Scientist: The target is a TlpA family protein disulfide reductase from Massilia, and the binder is an antibody Fv.

Target sequence: MKFRAARWLSCLAGLVLAGAAHAATVPAPGQQVALPQLAAAAGVSPSLMQGKVVVVAWFASWCPYCMHEAPQLQRLFAANQDRIVVVGVNVEKGDPGQAAKVKEWVARFGWTFPVVLDGTALERVTGKPKGIPSMVVLGRSGVVHQVESGEMLDEDFEDIAAFARREVP

Starting design: VH: QVQLVESGGGLVKPGGSLRLSCAASGFTFSDDYMSWVRQAPGKGLEWVGRITVKSKSYTTDYAAPVKGRFTFSRDDSKNTLYLQMSSLKTEDTALYYCTTEQPLVSLDGPAVQYWGQGTLVTVSS VL: DIQMTQSPSSLSASVGDRVTITCRASQSISYSLNWYQQKPGKAPKFLIYAANRLAGGVPSRFRGSGSGTDFTLTISSLQPEDFATYYCQQLWEYPSTFGQGTKVEIK

The two are predicted to dock like this:
């Protein structure tokens, strides 16, 4: 998987991005994400994110585990609006009918948090996941708390809620 | 070159125990969920269960007919999946395949799923 | 448990024919469906995932469609190597389950 493009990348893994052919990977736990830039890229006001845990979740309308998790993600957000902001990122940019598919998705799962149809600007801030479903959880200052790739279990959502209660009392 | 090689099959009497192994190579074993699927002679495919990865605490799920009798484990340092079978019944007679399961769908290309060639378990008096 | 019912259980076809196999789930599974091809004496081959996406290395004559409870595998122009048994599998919930299989035989 992991790229592919620059000559020193063929000698060593994981270095300076060589060009437009790559997006940075999602940051590791403990690394900083700039919340004002994330908010701008998500098309939301910075005050929406201020002092809250931020959850960024990547999905596609055809993705089975994304569909399975979608109600759980809404329940997490709905129960924790005073502590958690959720931003959905649809990965189907450029696919025919993307907007209609996402509209149907949002209606089907009752999502009430923002969904970004073009994740390009957001991914410059958060990095790009290797696959879906994927989730990044940021603390109230933008420090990466956890990164989830693949199937999300009920206890994963419970852990996020518990973290948010600690982070934003 | 990806390979999954099952071993440990054989003839066992009802009530007996058997341990199957699945040796993996050619991919990052520790990133993939693993499953066992069985096929009784002349019959269709039957999902036996799956085991997750370290970051998901190696949780397992089993099909009802084997729950309580079969236990999955894995050793990521040896790239090996295990199936411990106990209280075996004649209806457990099958070719047992190990396979990868895809909880994460890659954005960089089409998905792949690897299968072994299977190891035969015969439960007979 | 979610039951998967395939039809037909078998069919006979000639090279070049369009072949359609159906799979019905006992409850909605959204797009959480795989298709597999199995030849006698061989392990199953991963064919389609997410109901309609081709697995790596699978020829474009294979097409998956459907969502919810009703799914279809179509082979647009049957080739000699396509005579096999085809299985659907749901991954919506555990335990995962397979259909009974559809055998495609040479006419």

How does the design sit?

Colleague: All structures and binding effects here are predictions, not experimental findings. Numbering is sequential along each chain. HC and LC mark the binder's heavy and light chains, and unmarked residues are the target's.

HC CDR3 lies along the Lys130 to Ile132 loop and reaches Trp62 and Tyr65. In CDR2, HC Arg50 forms a salt bridge with Glu151, and HC Lys56 pairs with Glu148 and Asp156. The light chain covers Trp62, Pro64, Tyr65 and Met67.

Scientist: In the first round, does the HC Tyr33Leu/LC Tyr94Gly variant bind less well than the starting design?

Colleague: Yes, far less well, by prediction. HC Tyr33 in CDR1 rests against Glu151, and LC Tyr94 in CDR3 hydrogen-bonds to Tyr65. The variant has no reliable pose. Removing both rings and their hydroxyls may undermine the interface, but their shares cannot be separated.

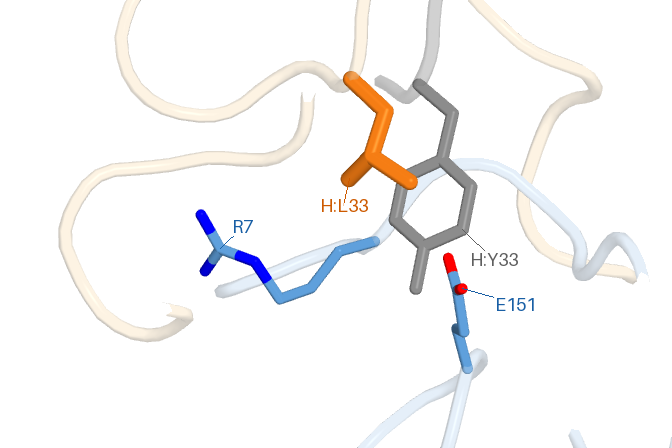
HC Tyr33Leu near target Arg7 and Glu151, with the old side chain gray, the new one orange and target residues blue. Dashes in these pictures mark polar contacts in a single prediction; the discussion ignores those that don't recur across predictions.

Scientist: Could HC Arg50Gly/LC Arg53Tyr boost binding?

Colleague: No, predicted binding falls sharply, with no dependable pose. Glycine cannot replace the salt bridge from HC Arg50 to Glu151, and the CDR2 residue LC Arg53, which lies against Trp62, changes too. Either could be responsible, so the starting design stays.

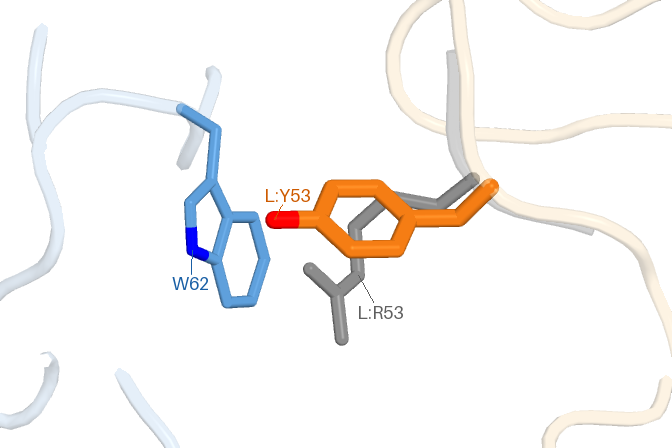
LC Arg53Tyr beside target Trp62, with the variant overlaid on the earlier design's pose.

Scientist: Explain what LC Trp92Phe does to binding.

Colleague: It enhances predicted binding and gives a new running best. In CDR3, the tryptophan rests on Met67. Phenylalanine keeps that contact and adds Arg108, while the backbones of LC Phe92 and LC Leu91 now hydrogen-bond to His68. The smaller ring probably lets the loop settle closer.

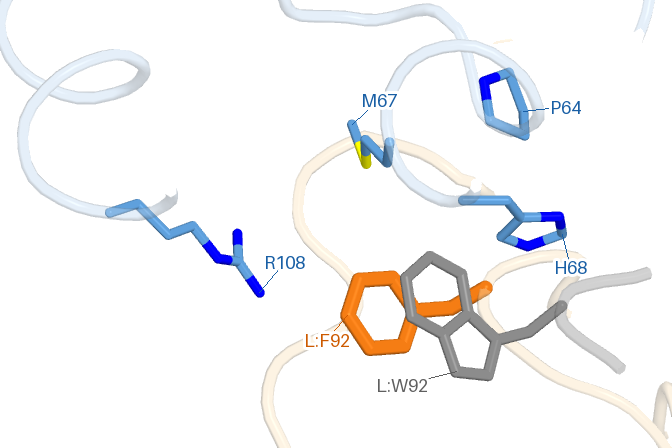
LC Trp92Phe among target Pro64, Met67, His68 and Arg108.

Scientist: Does HC Lys56His/Leu104Trp bind less well than the running best?

Colleague: No, it is predicted to bind better, and both mutations carry forward. Histidine trades the lysine's salt bridges for a hydrogen bond to Asp156, and the HC Arg50 bridge disappears. In CDR3, HC Leu104 sits against Gly131, Ile132, Ser149 and Gly150, whereas tryptophan only grazes that area. These contacts do not explain the gain.

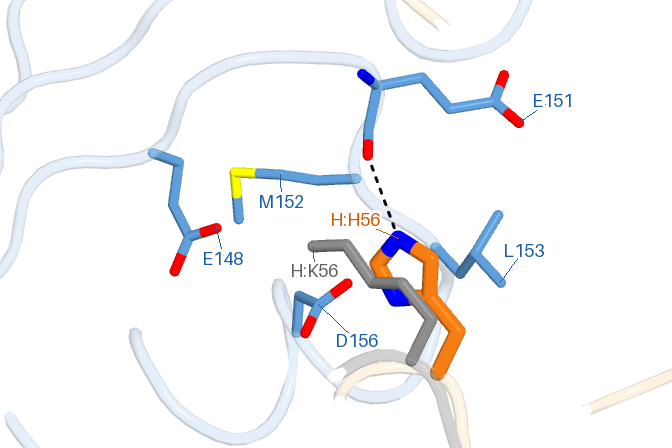
HC Lys56His near target Glu148, Glu151, Leu153 and Asp156.

Scientist: Could HC Val105Tyr/LC Ser32Ala strengthen binding?

Colleague: Yes, it likely does, and this becomes the running best. In CDR3, valine packs only against Trp62. Tyrosine spreads across Trp62, Cys63, Pro64 and Tyr65, keeping the backbone hydrogen bond to Ile132. In CDR1, LC Ala32 meets Pro64 as serine does. LC Ser28 also gains hydrogen bonds to Arg108, and LC Leu91 reaches Pro64. The ring's broader coverage is a plausible cause, though this pair cannot establish it.

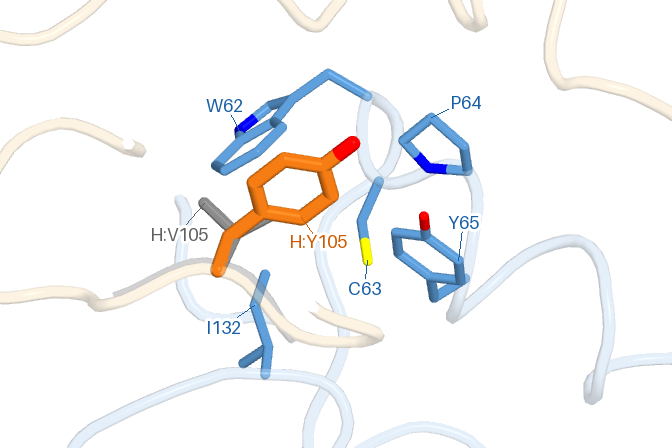
HC Val105Tyr with target Trp62, Cys63, Pro64, Tyr65 and Ile132.

Scientist: What does LC Leu91Phe/Glu93Gln do?

Colleague: It impairs predicted binding and is dropped. Phenylalanine keeps the leucine's contacts with Pro64 and His68 and adds Tyr65, while glutamine loses the glutamate's faint touch on His68. The ring may crowd this part of CDR3, or the lost charge may matter.

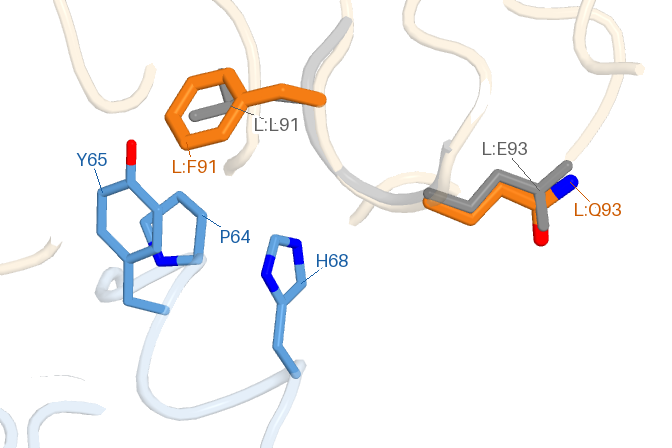
LC Leu91Phe/Glu93Gln near target Pro64, Tyr65 and His68.

Scientist: Does HC Gln102Pro/Trp104Glu bind less well than the running best?

Colleague: Yes, far less well in the prediction. Proline retains the glutamine's backbone hydrogen bond to Tyr65. Glutamate replaces the tryptophan's packing on Gly150 with hydrogen bonds to Ser149 and the Gly150 backbone, and HC Glu101 stops packing against Tyr65. Placing an acid near the target's own acids may be costly, and proline may strain the loop.

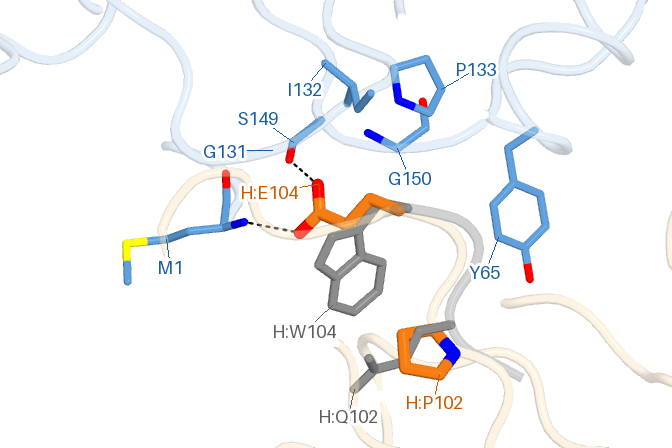
HC Gln102Pro/Trp104Glu near target Tyr65, Ile132, Ser149 and Gly150.

Scientist: Could LC Leu91Ser improve binding?

Colleague: No, it likely reduces it and is not kept. Serine preserves the backbone hydrogen bond to His68 but loses the leucine's contact with Pro64, and the backbone bond from LC Ser28 to Arg108 goes too. This single mutation suggests that a small polar side chain fills the site poorly.

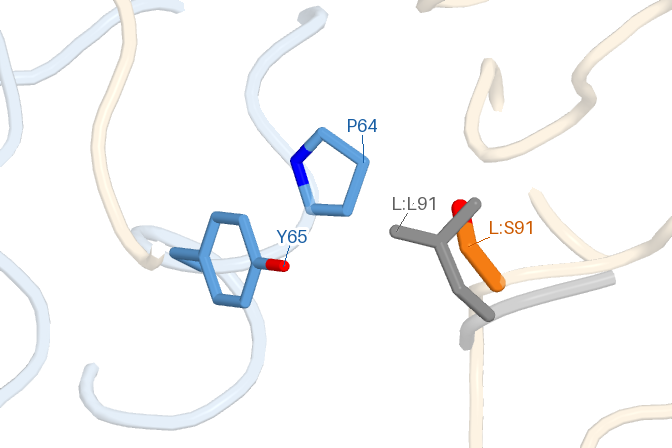
LC Leu91Ser beside target Pro64 and Tyr65.

Scientist: Explain the effect of HC His56Lys/Gln102Asn.

Colleague: Predicted binding improves, making this the running best. Lysine restores the salt bridges to Glu148 and Asp156 that histidine lacks, while asparagine gives up the backbone bond to Tyr65 and merely brushes it. HC Arg50 regains Glu151, HC Ser57 hydrogen-bonds to Glu155 and HC Trp104 reaches Lys130, though LC Leu91 leaves Pro64. Charge pairing plausibly helps, but neither mutation is isolated.

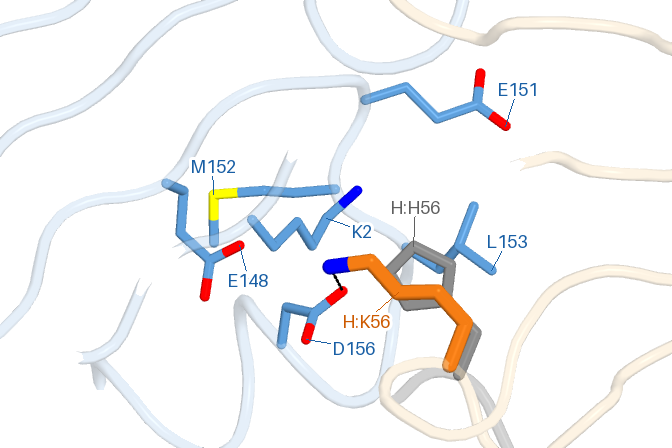
HC His56Lys near target Glu148, Glu151, Leu153 and Asp156.

Scientist: Is HC Glu101Trp/Leu107Tyr a weaker binder than the running best?

Colleague: Yes, it is predicted to be much weaker. HC Glu101 hydrogen-bonds to Tyr65 and packs against it, whereas tryptophan hardly reaches it. HC Tyr107 stays on the Lys130 loop but exchanges the leucine's Val91 contact for Lys128 and Pro129. HC Tyr33 and HC Arg50 lose their polar bonds to Glu151, so the added bulk may displace CDR3 and its neighbors.

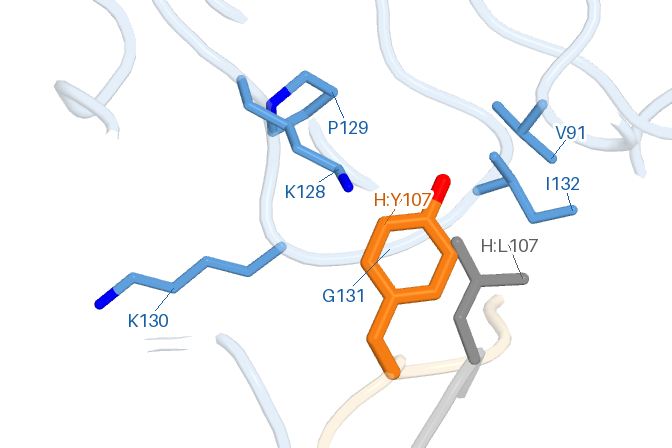
HC Leu107Tyr with target Val91 and Lys128 through Ile132.

Scientist: Could HC Pro103Ala/LC Glu93Tyr raise affinity?

Colleague: No, predicted affinity drops steeply. Alanine keeps the backbone hydrogen bond to Glu151 but loses the proline's packing against Tyr65 and Glu151. LC Tyr93, like the glutamate, only skims His68. The bond from HC Ser57 to Glu155 also goes. Lost packing may contribute, but so may the light-chain change.

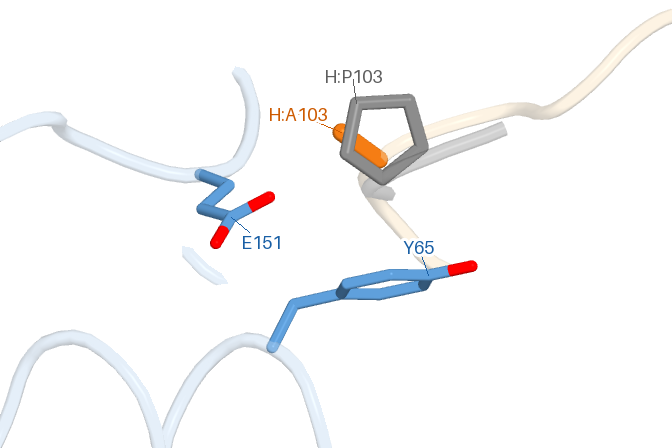
HC Pro103Ala with target Tyr65 and Glu151.

Scientist: What happens with HC Tyr105Gly/LC Ser30Asp?

Colleague: Predicted binding is severely impaired, and no trustworthy pose emerges. Glycine removes the ring covering Trp62 through Tyr65 and may loosen CDR3. Aspartate puts a charge where LC Ser30 meets the nonpolar Met67. Both could hurt.

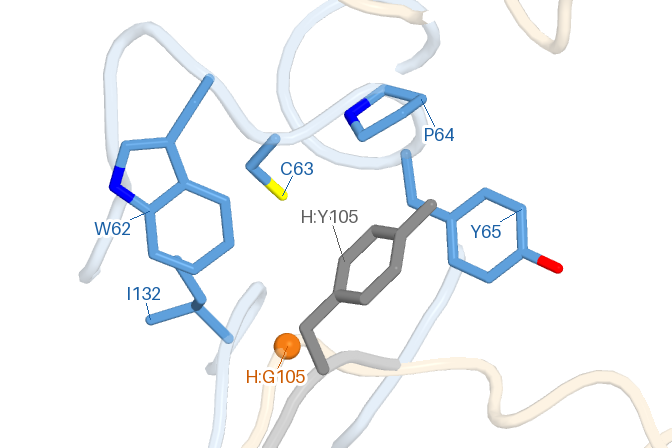
HC Tyr105Gly with target Trp62 through Tyr65 and Ile132.

Scientist: Does HC Lys56Trp/LC Ser28Thr bind less well than the running best?

Colleague: Yes, by a large predicted margin. Tryptophan touches Arg4, Glu151 through Leu153 and Asp156, but cannot make the lysine's salt bridges. Threonine loses the serine's hydrogen bonds to Arg108, and HC Tyr33 loses its bond to Glu151. Wider packing apparently does not repay those losses.

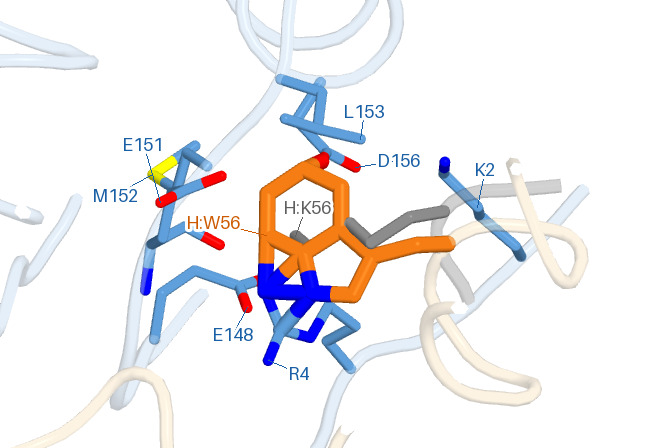
HC Lys56Trp near target Arg4, Glu148, Glu151, Leu153 and Asp156.

Scientist: Could HC Tyr105Val boost binding?

Colleague: No, it likely reduces it, so tyrosine stays. Valine retains Trp62 and the backbone bond to Ile132 but gives up Cys63, Pro64 and Tyr65. This reversal isolates the tyrosine's benefit, which probably comes from its ring covering that patch.

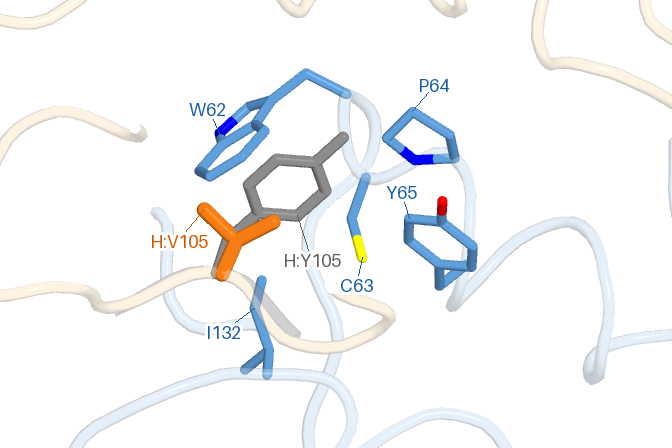
HC Tyr105Val with target Trp62 through Tyr65 and Ile132.

Scientist: Explain what HC Lys56Arg/Pro103Asn does.

Colleague: It leaves predicted binding about level, and the running best stands. Arginine keeps the salt bridges and adds Met152 and a hydrogen bond to the Glu151 backbone. Asparagine holds the proline's backbone bond to Glu151 but not its packing. HC Glu101 loses Tyr65 as HC Asn102 engages it. Gains may offset losses, so proline is not indispensable in this combination.

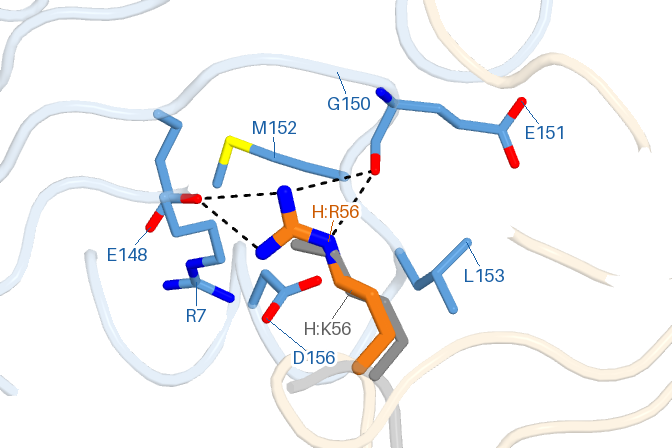
HC Lys56Arg near target Glu148, Glu151, Met152, Leu153 and Asp156.

Scientist: Does HC Asp32Tyr bind less well than the running best?

Colleague: No, it is predicted to bind about as well, and is not adopted. Neither side chain at this CDR1 position makes lasting contact with the target, which probably explains the indifference.

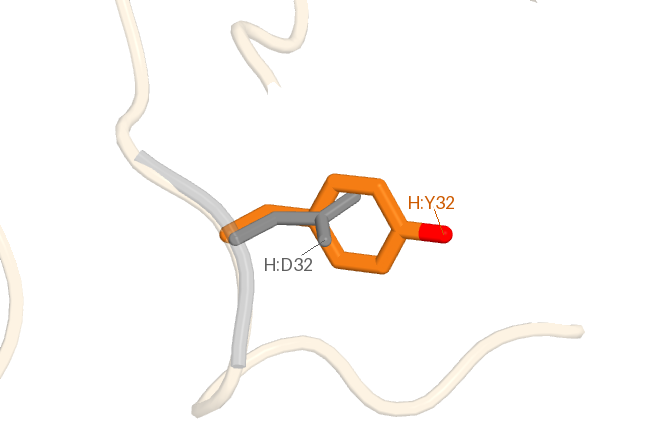
HC Asp32Tyr, with no target residue close enough to be drawn.

Scientist: Could HC Lys56Tyr/Ser106Tyr increase affinity?

Colleague: No, predicted affinity falls greatly. HC Tyr56 lies against Glu151, Leu153 and Asp156 and bonds to the Glu151 backbone, but the salt bridges vanish. HC Tyr106 packs against Lys130, which serine only brushes. HC Tyr33 and HC Arg50 lose their polar bonds to Glu151, and HC Glu101 its bond to Tyr65. The rings may disrupt this network, though neither is tested alone.

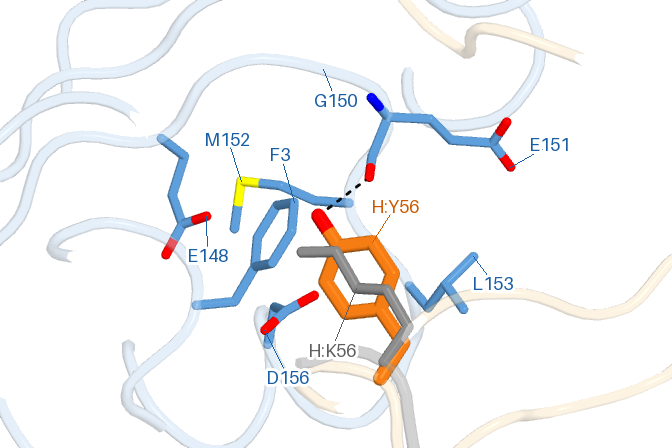
HC Lys56Tyr near target Glu148, Glu151, Leu153 and Asp156.

Scientist: Which design is best overall?

Colleague: The one from round nine, carrying HC Gln102Asn/Leu104Trp/Val105Tyr and LC Ser32Ala/Trp92Phe, with HC Lys56 restored. It is predicted to bind far better than the start, with a confidently modelled interface.

Final design: VH: QVQLVESGGGLVKPGGSLRLSCAASGFTFSDDYMSWVRQAPGKGLEWVGRITVKSKSYTTDYAAPVKGRFTFSRDDSKNTLYLQMSSLKTEDTALYYCTTENPWYSLDGPAVQYWGQGTLVTVSS VL: DIQMTQSPSSLSASVGDRVTITCRASQSISYALNWYQQKPGKAPKFLIYAANRLAGGVPSRFRGSGSGTDFTLTISSLQPEDFATYYCQQLFEYPSTFGQGTKVEIK

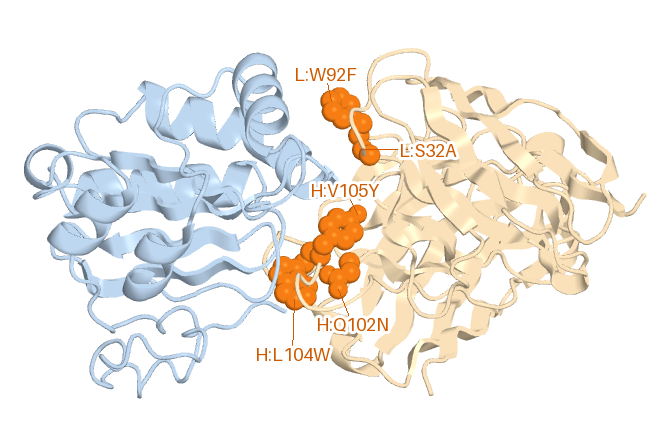
The final complex, with the target pale blue, the binder pale orange and side chains that differ from the start as orange spheres.

Scientist: What does this target want from a binder?

Colleague: Single mutations give the clearest guidance. The predictions favor tyrosine at HC 105 across Trp62 through Tyr65, phenylalanine over tryptophan at LC 92 beside Met67 and Arg108, and leucine over serine at LC 91.

Paired mutations point, less certainly, to positive charges facing the acidic patch: HC Arg50 for Glu151, and lysine or perhaps arginine at HC 56 for Glu148 and Asp156. The favored design also lays HC Trp104 and HC Leu107 along the Lys130 loop, with backbone hydrogen bonds to Lys130, Ile132 and Glu151. HC Tyr33, HC Glu101 and LC Ser28 supply polar partners for Glu151, Tyr65 and Arg108.

The predictions disfavor combinations with tryptophan or tyrosine at HC 56, glutamate at HC 104, extra aromatics at HC 101, 106 or 107, glycine in place of contacting side chains, or replacement of LC Glu93. Added contact alone does not reliably improve predicted binding, especially when it comes at the cost of existing salt bridges and hydrogen bonds.